# Side-chain replacements in a minibinder against a benzoate catabolism regulator

Our target was the anaerobic benzoate catabolism transcriptional regulator from Phaeobacter italicus.

Target sequence: MPHEIDIYVGTMIRQTRRLRGMSQKQLANEIGIKFQQVQKYEAGANRVSASRLWQIANVLEMPLVELFPAANGPETGPTELSPAETRLLLAYRGCDSAGQNAINRVVEGVNALLPALAE

Starting minibinder sequence: SMTLPEKLLEMTVLLVIMLYARSNPGDKRAAREALASKDRFLQLVREIDEILKGKSSPEDREIRRILMSARSEFLEAYEAVKKAAQ

Every structure and outcome here was a computed prediction, and nothing was measured at the bench.

## V16->A

Let's begin with V16->A, in the binder's first helix. This variant ranked far higher than the start. The valine had touched the target's L88, A91, Y92 and I103, while alanine kept only I103, and the binder's V13 moved from target L88 to A84. Why would less contact help? Perhaps the branched valine crowded this spot, and a lone methyl group let the helix settle. The variant became the incumbent, the best design so far and the basis for further replacements.

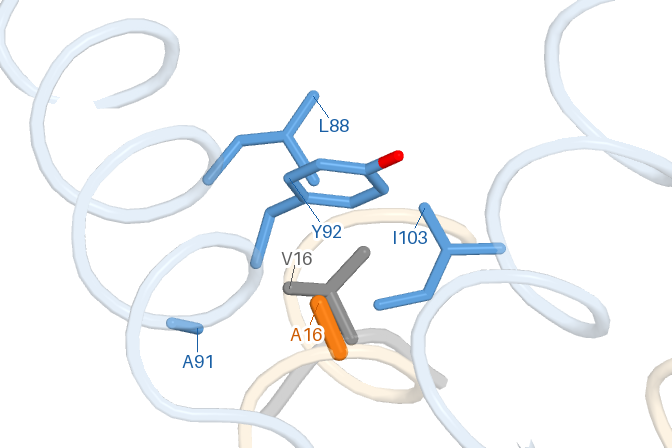
V16->A beside target L88, A91, Y92 and I103, with the old side chain gray, the new one orange and the target's residues blue. Throughout, dashed lines are the polar contacts of just the one model drawn; the text follows the consensus of the predictions, so the two can differ.

## L19->S, E62->M and E73->M

Next came L19->S in the first helix, with E62->M and E73->M in the third. Predicted binding was far weaker. In the incumbent, L19 lay against target G99 and I103, E62 against target L113, and E73 against target A102, with a salt bridge to R105. The variant could not be placed reliably, so we had no new contacts to inspect. Losing a hydrophobic leucine and a charge pair could both have hurt.

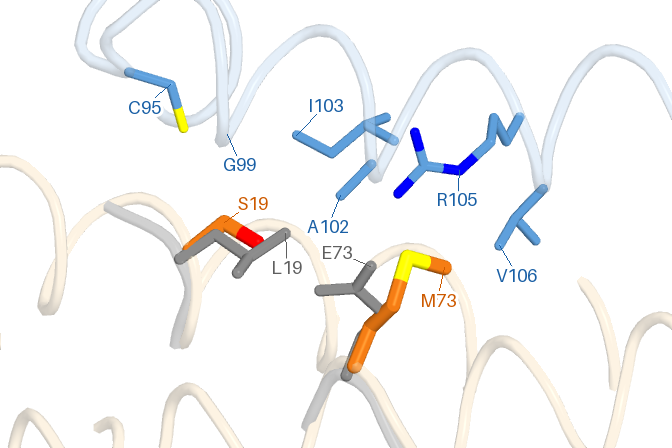
L19->S and E73->M, with target G99, A102, I103 and R105.

## L9->I, I66->T and R71->K

Combining L9->I in the first helix with I66->T and R71->K in the third gave a variant that ranked lower. I9 lost the leucine's contact with target A84. The smaller, more polar T66 kept target V106 but lost G109, and position 71 had no steady partner before or after. The binder's L15 and A70 picked up target V106, while its I63 let go of target L117. Poorer packing at 9 or 66 was a plausible cause, though neither was tested alone.

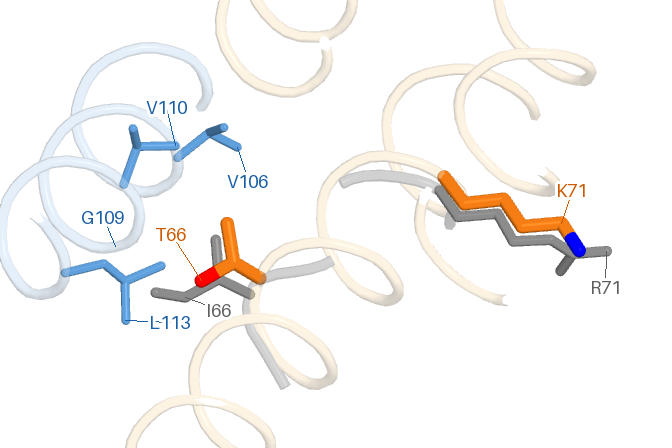
I66->T and R71->K, with target V106, G109, V110 and L113.

## R22->D

On its own, R22->D in the first helix was predicted to bind more weakly. The arginine had only grazed the target's D96, A98 and G99, and aspartate made no lasting contact. Consider the charges, though: a positive side chain near target D96 became a negative one, so repulsion may have mattered more than the lost touch.

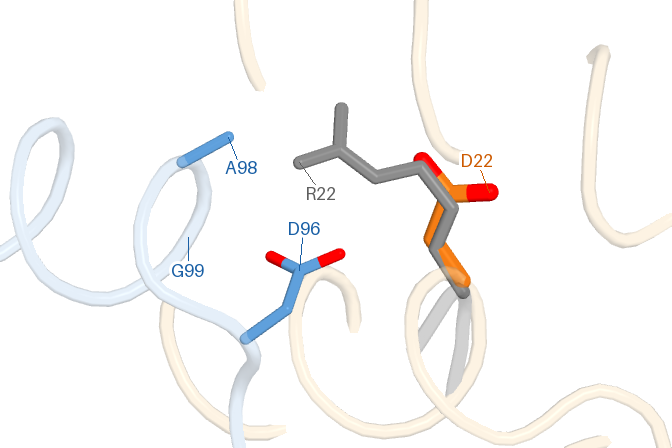
R22->D near target D96, A98 and G99.

## Y20->W, S23->F and E73->W

Here the first helix took Y20->W and S23->F, and the third took E73->W. The variant ranked far below the incumbent, and no dependable binding arrangement emerged. Y20 had rested on target A91 and G94. S23 had nestled against target C95 and D96, hydrogen bonding to D96, including its backbone. A phenylalanine side chain cannot make those bonds, nor can tryptophan replace E73's salt bridge to target R105. Added bulk and lost polar pairing were both reasonable suspects.

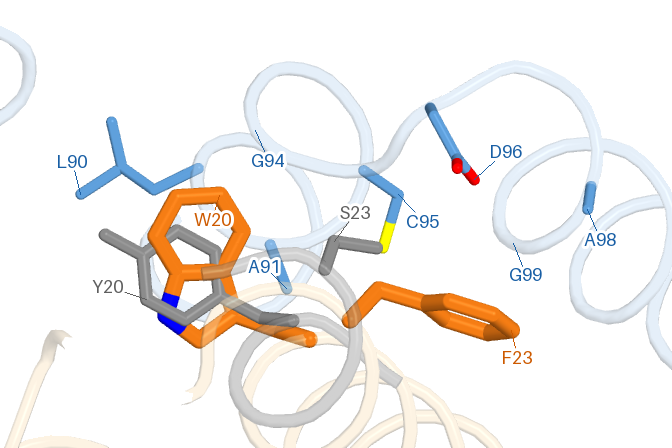
S23->F and Y20->W, with target A91, G94, C95 and D96.

## L19->N, E62->F and E73->M

We return to three familiar positions with L19->N, E62->F and E73->M. This combination was predicted to bind far more weakly. N19 kept target G99 but lost the hydrophobic I103, and M73 kept target A102 without the bridge to R105. F62 reached target G109 as well as L113, and the binder's R22 paired with target D96, but these gains did not compensate. Both variants with a polar residue at 19 fared badly, yet both also carried M73 and a replacement at 62, so the blame could not be assigned.

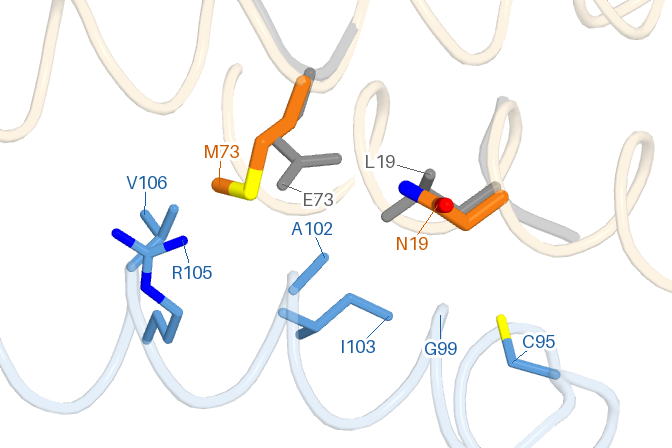
L19->N and E73->M, with target G99, A102, I103 and R105.

## V13->E, R22->A and E33->R

With V13->E and R22->A in the first helix and E33->R in the second, the design ranked far lower. Its position on the target was left uncertain. Previously, V13 had touched target A84, R22 had skimmed the region around target D96, and E33 had formed a salt bridge with target R87. Arginine at 33 may have repelled R87, and glutamate at 13 may have been costly to bury.

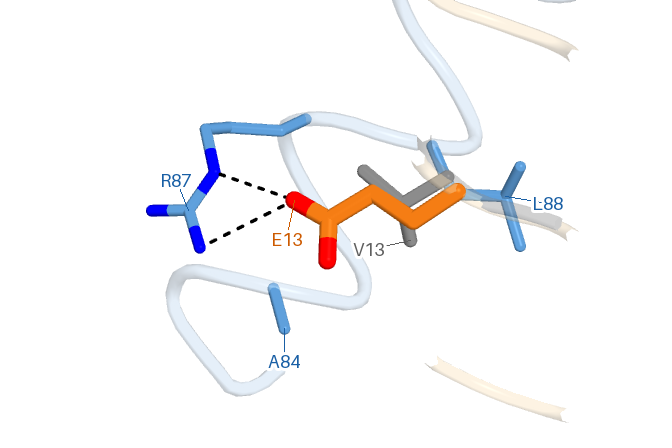
V13->E beside target A84, R87 and L88.

## V13->W, L15->F and E33->W

Another variant put V13->W and L15->F in the first helix and E33->W in the second. Predicted binding weakened sharply, and the complex had no trustworthy geometry. In the incumbent, V13 sat against target A84 and L15 just reached target V106. Large rings may not have fitted there, and tryptophan at 33 also removed the charge that had paired with target R87.

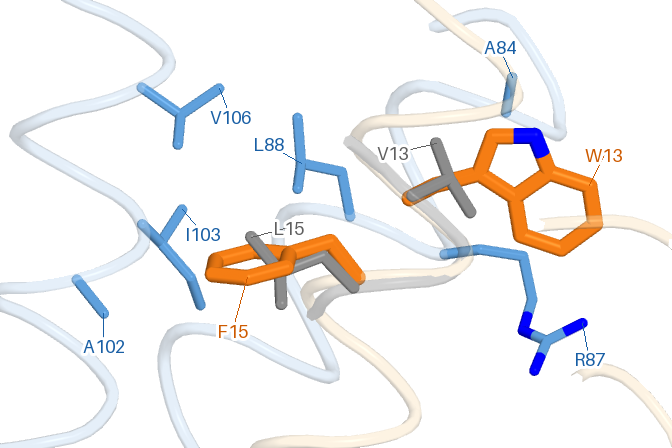
V13->W and L15->F, overlaid on the incumbent's pose, with target A84, R87, L88 and V106.

## I17->E

Now take I17->E, in the first helix. This variant was predicted to bind more tightly. Isoleucine had simply leaned on the target's R87, whereas glutamate formed a salt bridge with it. The binder's E10 also gained a bridge to that arginine, while its E33 lost one. The likely benefit was that R87 now had two acidic partners on the same binder helix. This became the incumbent, carrying A16 and E17.

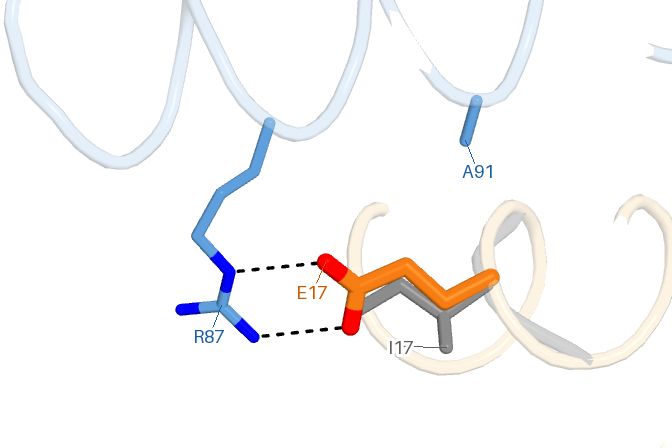
I17->E beside target R87 and A91.

## L4->A, L14->P and A16->K

The replacements L4->A, L14->P and A16->K all lay in the first helix. Together they ranked far lower, with no convincing placement on the target. L4 had contacted target L117, L14 had brushed target R87, and A16 had sat against target I103. Proline tends to break a helix, and lysine put a long, charged chain where alanine had outranked valine. Either could have disrupted the fit, as could the shortening of L4.

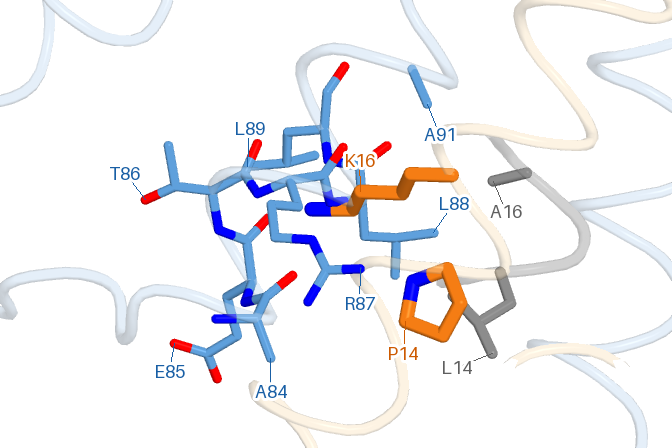
A16->K and L14->P, overlaid on the incumbent's pose, with target A84, R87, L88 and A91.

## L9->V, E10->W and D60->N

What about L9->V and E10->W in the first helix, with D60->N in the third? The ranking was essentially unchanged, and the incumbent stayed. V9 had a fainter contact with target A84 than leucine had. W10 gave up the salt bridge to target R87 but lay against both A84 and R87, and the binder's E17 added packing against that arginine. Position 60 grazed target L117 either way. New packing may have offset the lost charge pair.

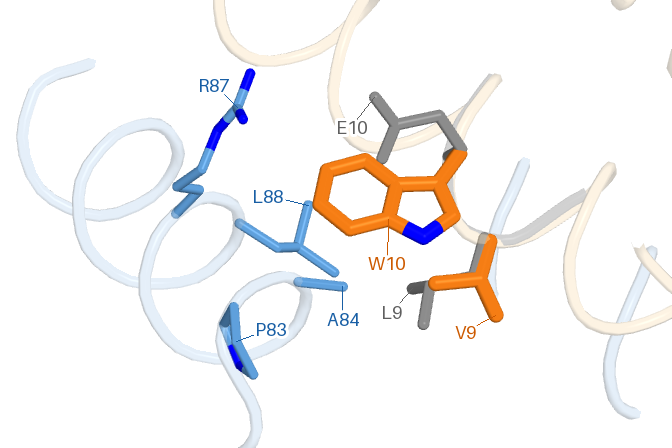
E10->W and L9->V, with target P83, A84, R87 and L88.

## M11->A, S57->P and I63->F

This variant joined M11->A in the first helix, S57->P in a loop and I63->F in the third helix. It ranked higher than the incumbent. Isoleucine had touched target L113 and L117, whereas phenylalanine spread across G109, V110 and L113. A11 lost methionine's faint touch on target V106, and position 57 had no steady contact in either form.

The surroundings shifted too. The binder's L8, L52 and K55 gained target L114, L113 and L117, respectively. Its E59 and E62 left target L113, and its S23 stopped packing against target D96 but kept the hydrogen bonds. A flat ring over the space left by a glycine was an appealing explanation, but no variant isolated it. All three replacements were carried forward.

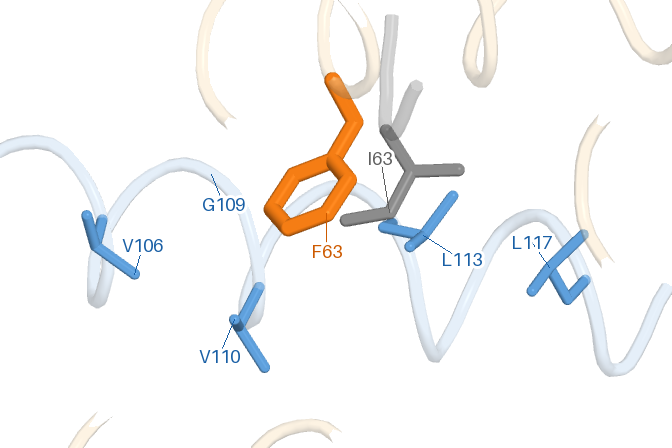
I63->F, with target V106, G109, V110, L113 and L117.

## V13->A

Back in the first helix, V13->A ranked about level with the new incumbent and was not kept. Valine had contacted target A84 and R87, and alanine met L88 instead. Meanwhile the binder's L9 gained target E85, and its E17 lay against target R87. Trimming a valine, so useful at 16, seemed merely to redistribute contacts here.

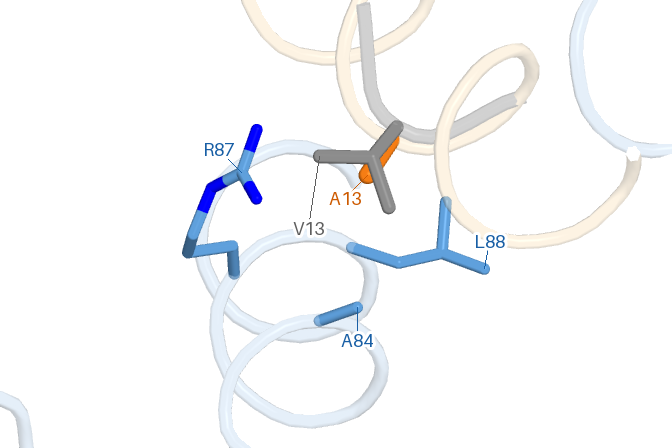
V13->A beside target A84, R87 and L88.

## E73->I

The third-helix replacement E73->I weakened predicted binding. Both side chains touched target A102, and this incumbent already lacked a steady salt bridge from E73 to target R105, so we cannot blame a broken one. Elsewhere, the binder's L52 and E59 lost target L113 and A116, respectively, its I66 slid from target V106 to G109, and its L15 picked up V106. An acid near R105 may still have helped, but the local contacts did not settle the cause.

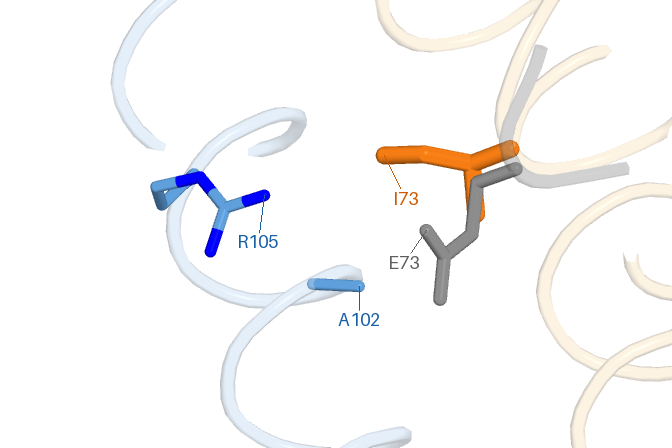
E73->I beside target A102 and R105.

## T3->S, K55->H and S56->T

Two loop replacements, T3->S and S56->T, accompanied K55->H in the second helix. Predicted binding hardly moved, so the incumbent remained. Neither loop position engaged the target before or after, and histidine only brushed target L117, where lysine had rested. That contact apparently mattered little.

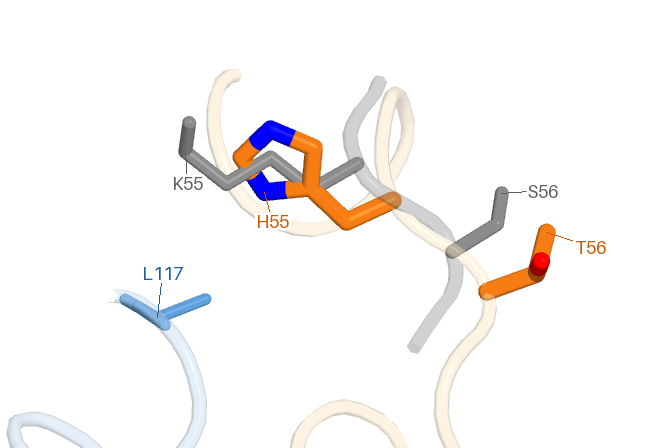
K55->H and S56->T, with target L117.

## S69->G

With S69->G in the third helix, the variant ranked about the same and was not carried forward. Neither serine nor glycine held a contact with the target. Glycine can loosen a helix, but any such cost did not show here.

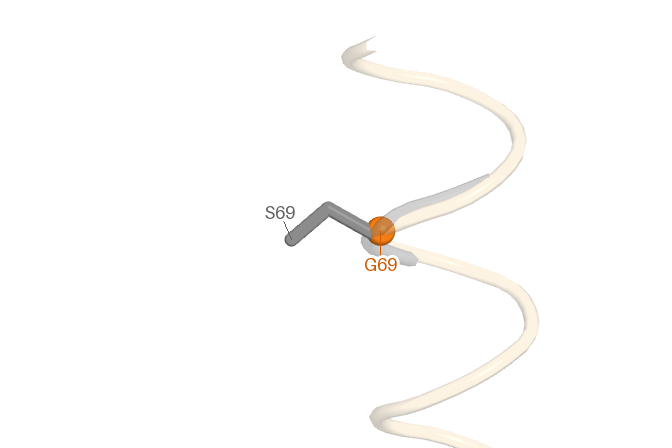
S69->G, with no target residue close enough to be drawn.

## V16->A, I17->E, M11->A, S57->P and I63->F together

The best design overall carried these five replacements. It ranked far higher than the start, and its interface was predicted with confidence.

Final sequence: SMTLPEKLLEATVLLAEMLYARSNPGDKRAAREALASKDRFLQLVREIDEILKGKSPPEDREFRRILMSARSEFLEAYEAVKKAAQ

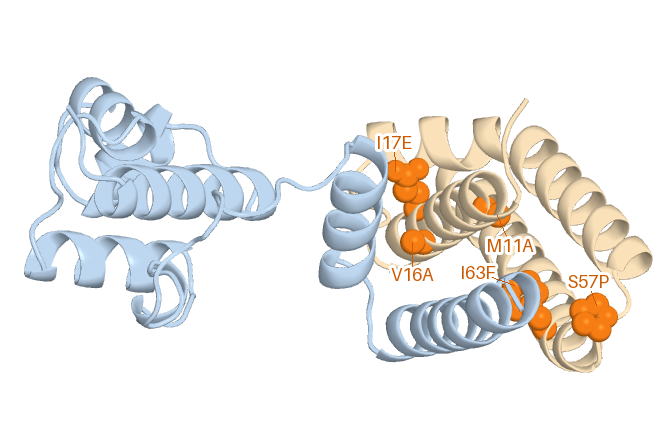
The whole final complex, with the target pale blue, the binder pale orange and the side chains that differ from the start as orange spheres.

So what did this target want from a binder? Along the first helix, the predictions favored a small side chain at 16, against target I103, and an acid at 17, paired with target R87. Single replacements supported both. Further along, the best design kept hydrophobic L19 on target G99 and I103, aromatic Y20 on target A91 and G94, and polar S23 and N24 hydrogen bonding to target D96 and G94, respectively. None of those four was tested alone.

Against the target helix running through V106 to L117, the predictions favored largely hydrophobic coverage, from the binder's P5, L8, L52, F63 and I66, although the ring at 63 was only tested alongside other replacements. They also preferred arginine to aspartate at 22 and glutamate to isoleucine at 73, while accepting either valine or alanine at 13.

As for what to avoid, the clearest warning was bulk at 16. More tentatively, because these replacements came in groups, the predictions disfavored a charge or large ring at 13, proline at 14, a polar residue at 19, and larger side chains at 20 and 23.